# Shaping a nanobody against the TrpR-like protein YerC/YecD

A tryptophan on a helix of the bacterial TrpR-like protein YerC/YecD offers a binder a broad aromatic surface, amid a mixture of hydrophobic and charged residues. The binder here is a nanobody. Every structure and every effect on binding comes from a computational model's assessment of the interface, not from measurement.

Target sequence: MRKSQNQLNVSFKRQIEKTLAQAIADFNNLKEVNNFLKDFLTETEYEIFAKRLAVAYWLKKGRSYQNIKQNIKVSSATIAEVKQVMQKEGFKLALKKVEAEEWSNQWAERIMKFRKRIK

Starting nanobody: QVQLVESGGGLVQPGGSLRLSCAASGRDLESVVFLAMAWFRQAPGQGLEAVATIDLLLLDTYYADSVKGRFTISRDNSKNTLYLQMNSLRAEDTAVYYCAANARGRSLEDYWGQGTLVTVSS

The two are predicted to dock like this:
């Protein structure tokens, strides 16, 4: 089979990929990033990216394939693909950024902060 | 900043129902993502008690044993409003109820409402 004539030169491909990453890194806040994602991506691309992150997070928290399919509305094939790649370093970094502190495990800390505010 | 405002408190007879609301507002609302929200309460002469929580990404809920089966936490996706449906109210449910949220902007921060009084009395 012949190679596609749409292949980029390797050096130029790396340049445009790095340019994109740098533009994303230079955004100042959530509002700017949200506007970029909504306008730059198609609706389908944005949904795929958002679901991919959510699937990875639910897998990390031990949720079953059935539970993920029903709530996130993805196929078992999608879940399996995410499971294969979620251990890569860049994916682990993203998962650390979305991990919230569990509220149920921090009752004492929340209560102490609240007491200080009302006194 | 972000502000949480509770409403729906009042006087109700034992066995009655109330629905509390917590509306989020403020000029910085678009600059944060809420990760979890909760209802806390403080009865006269008592410490602060966690009543119900919701994790907004995992969709997990938690209820104190004292309210389980009677209270329901929920959220209106379109209005950034948290609810607490309180059914089969008892005298021991009398308290000031507070809405709280954990949100990420530049850092993780907690927001608390001013409280709304619920009195359950004959």
């Amino acid at each position: 089979m012949r190679k596609s004539q749409n292949q980029l030169n390797v050096s130029f491909k790396r340049q445009i990929e790095k340019t994109l990453a740098q533009a994303i890194a230079d955004f100042n806040n959530l509002k700017e990033v949200n506007n970029f994602l909504k306008d730059f991506l198609t609706e389908t691309e944005y949904e795929i990216f958002a679901k991919r992150l959510a699937v990875a997070y639910w897998l990390k928290k031990g949720r079953s394939y059935q539970n993920i399919k029903q709530n996130i509305k993805v196929s078992s094939a999608t879940i399996a693909e995410v499971k294969q790649v979620m251990q890569k370093e860049g994916f682990k970094l993203a998962l650390k950024k979305v991990e919230a502190e569990e509220w149920s495990n921090q009752w004492a800390e929340r209560i102490m902060k609240f007491r200080k505010r009302i006194k | 900043q972000v502000q949480l405002v509770e409403s729906g408190g009042g006087l109700v007879q034992p066995g009655g129902s109330l629905r509390l609301s917590c509306a989020a507002s403020g000029r910085d609302l678009e600059s944060v993502v809420f990760l979890a929200m909760a209802w806390f309460r403080q009865a006269p002469g008592q410490g602060l008690e966690a009543v119900a929580t919701i994790d907004l990404l995992l969709l997990d809920t938690y209820y104190a044993d004292s309210v389980k089966g009677r209270f329901t936490i929920s959220r209106d996706n379109s209005k950034n409003t948290l609810y607490l449906q309180m059914n089969s109210l008892r005298a021991e449910d009398t308290a000031v109820y507070y809405c709280a949220a954990n949100a990420r902007g530049r850092s993780l921060e907690d927001y608390w409402g001013q409280g709304t009084l619920v009195t359950v009395s004959s």

Numbering is sequential along each chain and follows no antibody scheme. Each candidate is made from and compared with the reference, the best design so far.

## Y62V

Problem: What happens when Y62V shrinks a tyrosine in the binder's CDR2?

Solution: Predicted affinity is about the same, so the reference stays. Tyr62 rests against target Trp107, whereas valine finds no lasting partner. That ring contact appears dispensable.

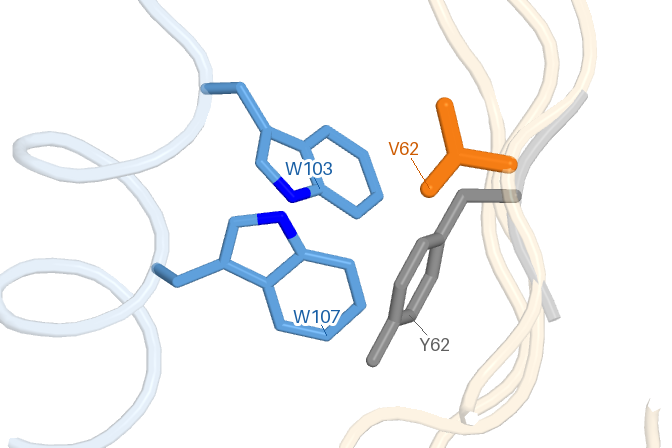
Y62V near target Trp103 and Trp107, with the old side chain gray, the new one orange and target residues blue. Each close-up shows one of several predicted models, with close polar atoms joined by dashes; only those that persist from model to model count as bonds in the text.

## L58W

Problem: How does L58W, which enlarges a CDR2 side chain, fare?

Solution: Predicted affinity is far lower, and the substitution is dropped. Binder Leu58 lies against target Tyr57, Trp58 and Lys61 and makes a backbone hydrogen bond to Arg63. With tryptophan, the nanobody cannot be placed reliably, perhaps because the ring is too bulky for this spot.

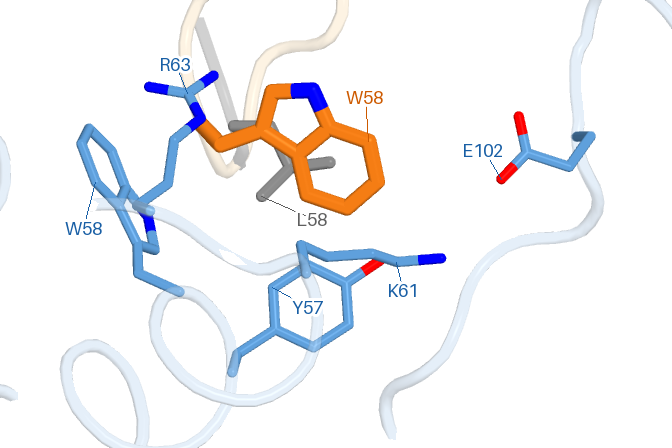
L58W beside target Tyr57, Trp58, Lys61 and Arg63.

## Y111L

Problem: What follows from Y111L in CDR3?

Solution: Predicted affinity hardly moves, and the reference stands. Neither residue holds a steady contact with the target.

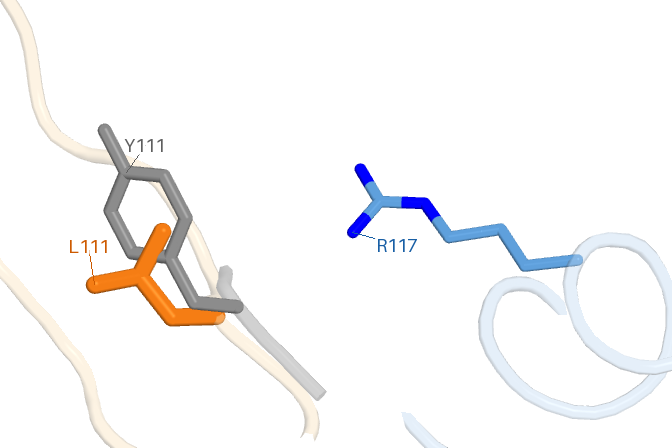
Y111L with target Arg117.

## L58Y/D60G/Y62A/R104Y

Problem: What does L58Y/D60G/Y62A/R104Y do across CDR2 and CDR3?

Solution: This candidate has lower predicted affinity and is set aside. It replaces the well-packed Leu58, the Asp60 that forms a salt bridge with target Arg63, the Tyr62 ring on target Trp107, and Arg104, which grazes target Lys97. No dependable arrangement emerges, and no single substitution can be blamed.

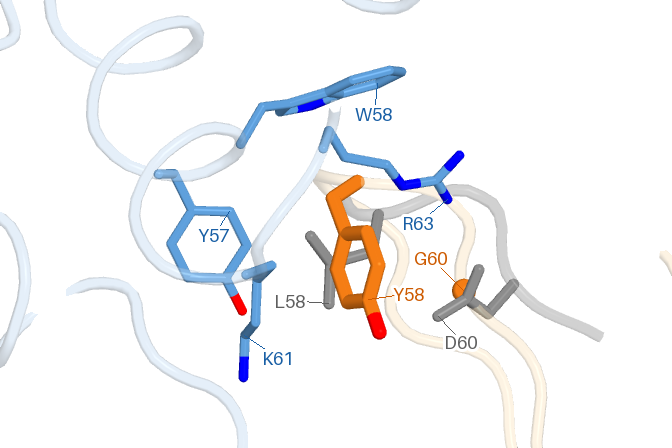
L58Y and D60G among target Tyr57, Trp58, Lys61 and Arg63.

## E30Y

Problem: E30Y trades a CDR1 charge for a ring. What results?

Solution: The reference remains, as predicted affinity is similar. Both side chains only brush target Leu30 and Lys31.

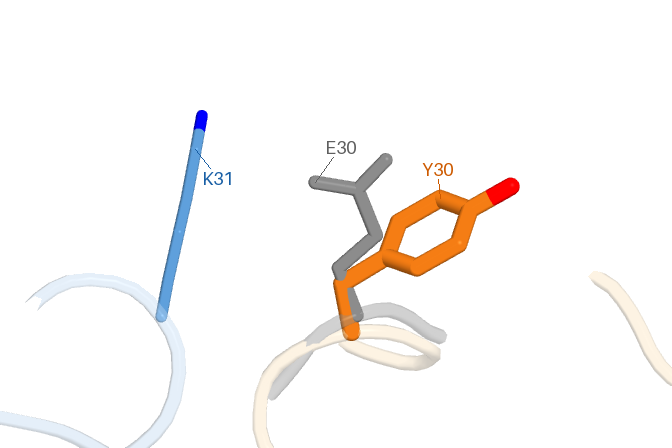
E30Y next to target Lys31.

## E30D/L59I/L108P/D110I

Problem: How does E30D/L59I/L108P/D110I, spanning all three loops, compare?

Solution: Predicted affinity is roughly level, and nothing is carried forward. Binder Asp30 stays peripheral, and Ile59 meets target Trp58 as leucine does. Pro108 gives up leucine's contact with target Glu101. Ile110 exchanges aspartate's salt bridges to target Arg110 and Lys113 for packing against Trp107 and Ile111. The nanobody shifts, and new hydrophobic contacts may offset the losses.

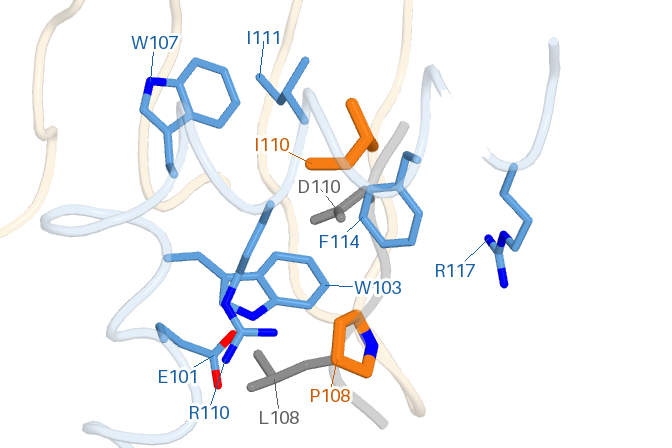
D110I and L108P with target Glu101, Trp107, Arg110 and Ile111.

## L58E/A101K/L108H/D110E

Problem: What is the effect of the more polar set L58E/A101K/L108H/D110E?

Solution: Far lower predicted affinity rules it out. In the reference, Leu58 packs around target Tyr57, Leu108 meets target Glu101, Asp110 pairs with target Arg110 and Lys113, and Ala101 has no steady partner. Charge at binder position 58 may be costly, but the new placement is too uncertain to show a cause.

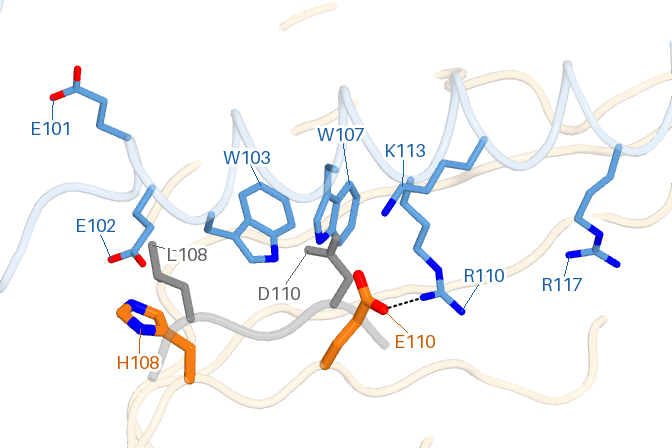
D110E and L108H with target Glu101, Arg110, Lys113 and Arg117.

## N102D

Problem: N102D puts a negative charge in CDR3. What changes?

Solution: Predicted affinity is essentially unchanged, so asparagine stays. Binder Asn102 touches target Trp103, while aspartate forms a salt bridge with target Arg110 instead. The ion pair may merely compensate for the lost packing.

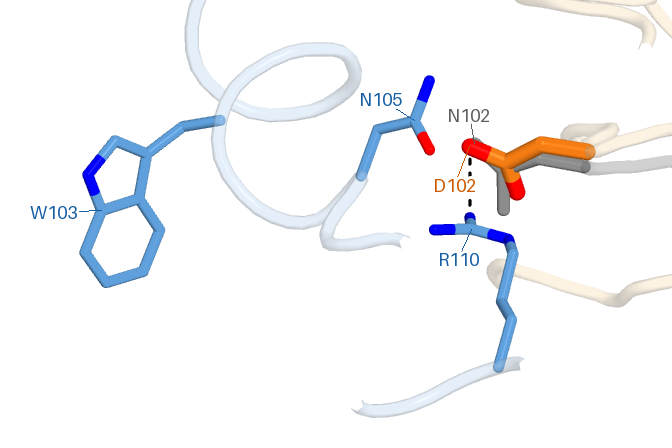
N102D near target Trp103 and Arg110.

## S31I

Problem: What does the hydrophobic substitution S31I do in CDR1?

Solution: It leaves predicted affinity about level and is not kept. Serine skims target Leu30, and isoleucine settles against target Asn29. Nonpolar contact here seems to add little.

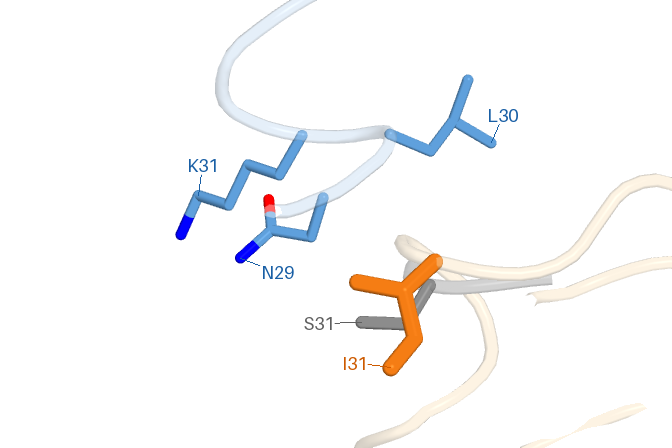
S31I beside target Asn29, Leu30 and Lys31.

## S31M/L58F/D60Y/N102F

Problem: How do the larger side chains of S31M/L58F/D60Y/N102F fare?

Solution: Predicted affinity is lower, and the reference holds. Besides the peripheral Ser31, the candidate replaces the binder's Leu58, Asp60 and Asn102, whose target partners include Tyr57, Arg63 and Trp103 respectively. The modelled complex is too uncertain to separate their effects.

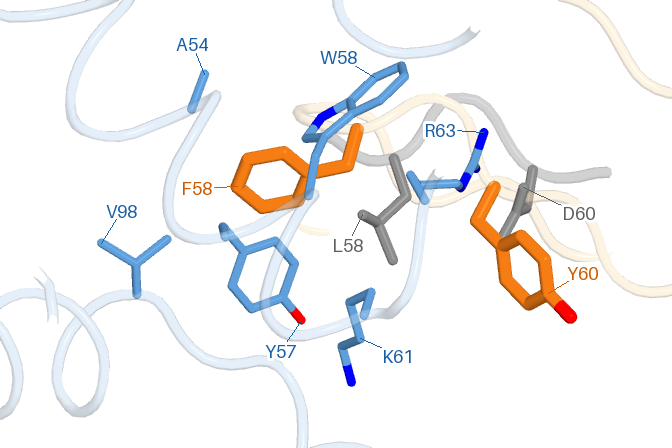
L58F and D60Y among target Tyr57, Trp58, Lys61 and Arg63.

## S31N

Problem: What does the polar substitution S31N do in CDR1?

Solution: Predicted affinity is higher, making this the new reference. Where serine only skims target Leu30, asparagine lies against Asn29 and hydrogen-bonds to the backbone of Lys31. Binder Glu30 also gains contact with that lysine. Since isoleucine reaches Asn29 without benefit, the amide's hydrogen bond is a likely source of the gain.

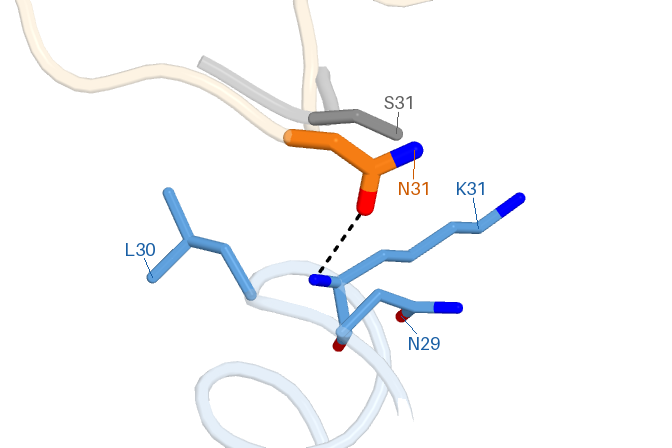
S31N beside target Asn29, Leu30 and Lys31.

## L59H

Problem: What comes of L59H in CDR2?

Solution: Histidine gives lower predicted affinity and is discarded. Binder Leu59 leans on target Trp58, a contact that histidine fails to hold. Together with the tolerated isoleucine, this suggests that an aliphatic side chain suits the indole ring.

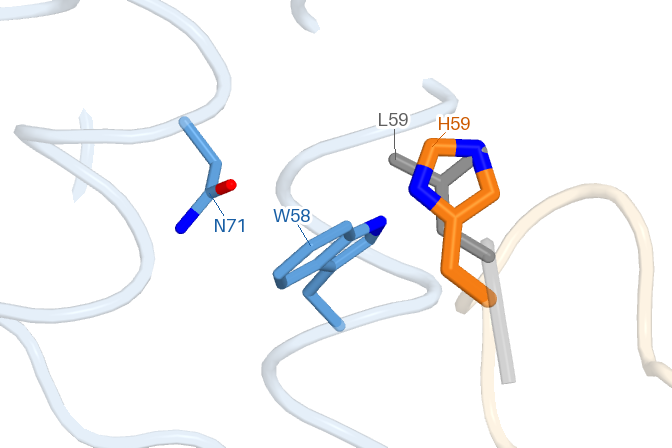
L59H near target Trp58 and Asn71.

## L57Y

Problem: How does L57Y, which adds a ring to CDR2, fare?

Solution: With higher predicted affinity, this candidate becomes the reference. Tyrosine preserves leucine's packing against target Tyr57 and Val98 and its backbone hydrogen bond to Trp58. It also reaches target Ala54, touching it and hydrogen-bonding to its backbone. A long ring with a polar tip probably suits this helical surface, although contacts elsewhere change too.

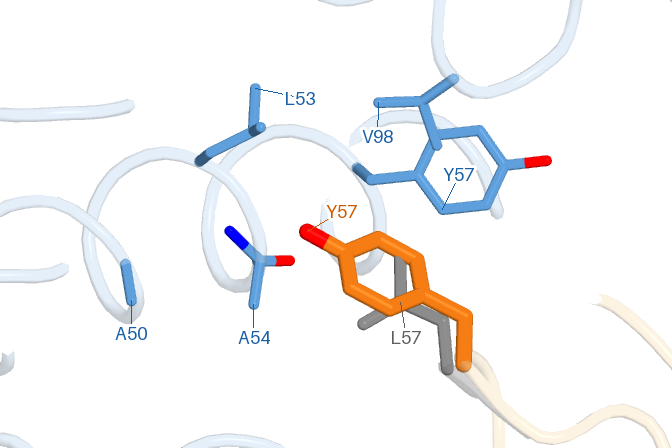
L57Y among target Ala54, Tyr57 and Val98.

## N31R/Y57V/N102P/D110E

Problem: What happens with N31R/Y57V/N102P/D110E?

Solution: Predicted affinity is far lower, so the set is rejected. Binder Arg31 and Val57 lack the hydrogen bonds to the backbone of target Lys31 and Ala54, and valine no longer reaches Val98. Pro102 loses a hydrogen bond to target Arg110, though Glu110 retains the salt bridge there. The nanobody also shifts. The missing hydrogen bonds plausibly contribute, but their effects are not isolated.

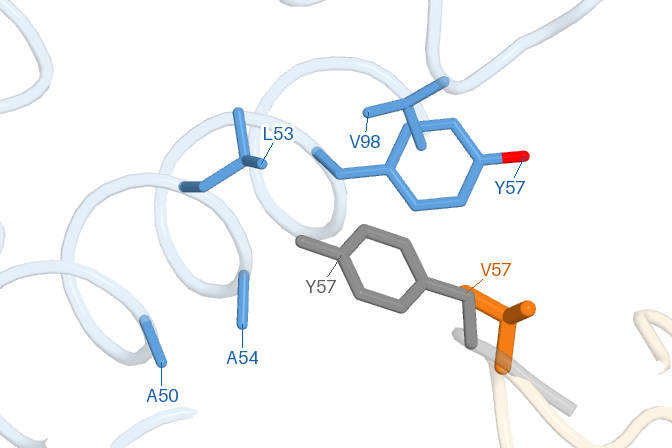
Y57V among target Ala54, Tyr57 and Val98.

## D55N

Problem: D55N removes a CDR2 charge. What results?

Solution: Little changes in predicted affinity, and the reference stays. Aspartate has no steady partner, and asparagine only grazes target Trp103, while binder Ala38 and Phe40 lose contact with that ring.

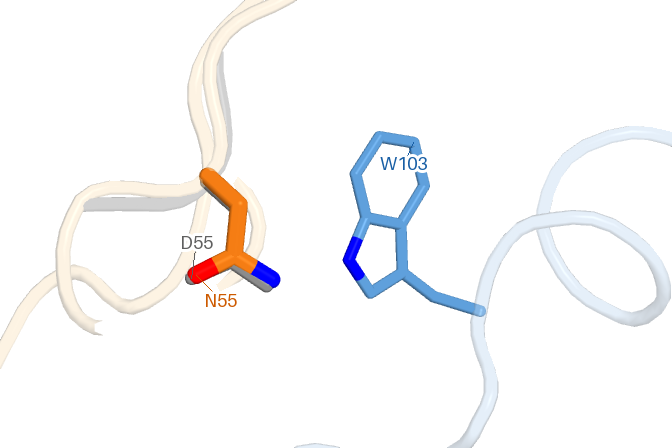
D55N next to target Trp103.

## F34L/D55N/Y62V/N102L

Problem: What happens with F34L/D55N/Y62V/N102L?

Solution: Predicted affinity is higher, and the whole set joins the reference. The nanobody shifts, bringing its Asn55 and Ala36 onto target Trp107. Val62 meets target Ala108 and Met112, where tyrosine had met Trp107. Leu102 surrenders asparagine's contacts with target Trp103 and Arg110 and just brushes Ile111, while binder position 34 still has no steady partner. Because D55N and Y62V are each neutral alone, the gain may depend on the combination or on the other two substitutions.

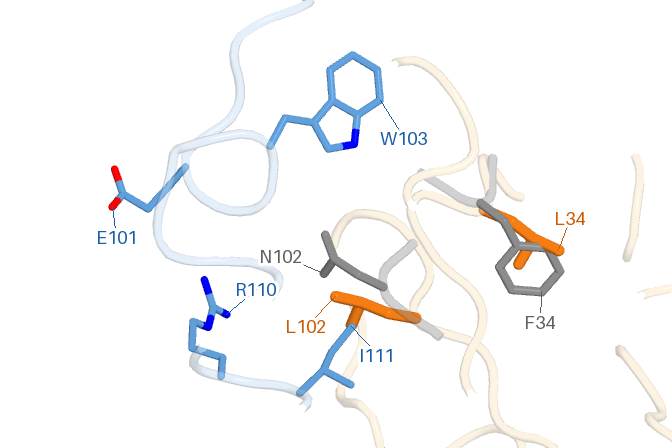
N102L and F34L with target Glu101, Trp103, Arg110 and Ile111.

## L58K

Problem: What follows when L58K puts a positive charge in CDR2?

Solution: Predicted affinity is lower, so leucine stays. Lysine keeps the contact with target Tyr57 and the backbone hydrogen bond to Arg63, but touches target Trp107 in place of Lys61. Its charge may sit poorly near Lys61 and Arg63.

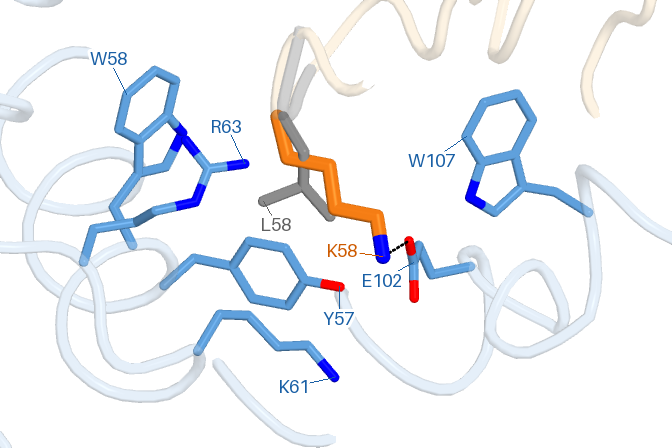
L58K beside target Tyr57, Lys61, Arg63 and Trp107.

## S31N/F34L/D55N/L57Y/Y62V/N102L

The best design carries these substitutions. Its predicted affinity is far higher than that of the starting nanobody, and its interface is modelled with moderate confidence.

Final nanobody: QVQLVESGGGLVQPGGSLRLSCAASGRDLENVVLLAMAWFRQAPGQGLEAVATINLYLLDTVYADSVKGRFTISRDNSKNTLYLQMNSLRAEDTAVYYCAALARGRSLEDYWGQGTLVTVSS

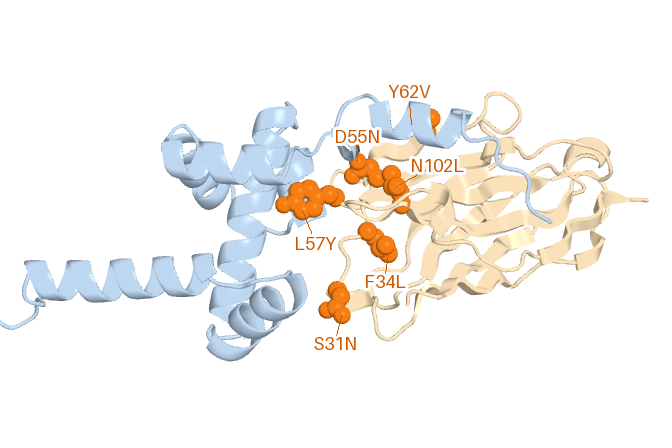
The final complex, with the target pale blue, the binder pale orange and side chains that differ from the start as orange spheres.

## What this target wants from a binder

The predictions favor a CDR2 fitted around target Tyr57 and Trp58. On the binder, that means tyrosine at 57 for packing and a hydrogen bond, leucine at 58, and an aliphatic residue at 59. Binder Asp60 pairs with target Arg63, though it is never tested alone.

They also favor asparagine at binder position 31, although its hydrogen bond is absent from the final model, and Leu34, Asn55, Val62 and Leu102 as a group. In that arrangement, binder Leu35, Ala36, Thr53 and Asn55 cover target Trp103 and Trp107, while the hydrophobic framework residues Phe40, Leu48 and Trp112 gather around target Phe114.

The main thing to avoid is replacing binder Leu58, since every candidate with an aromatic or charged residue there has lower predicted affinity. The predictions also disfavor histidine at 59 and give no consistent reward for simply adding a contact or salt bridge.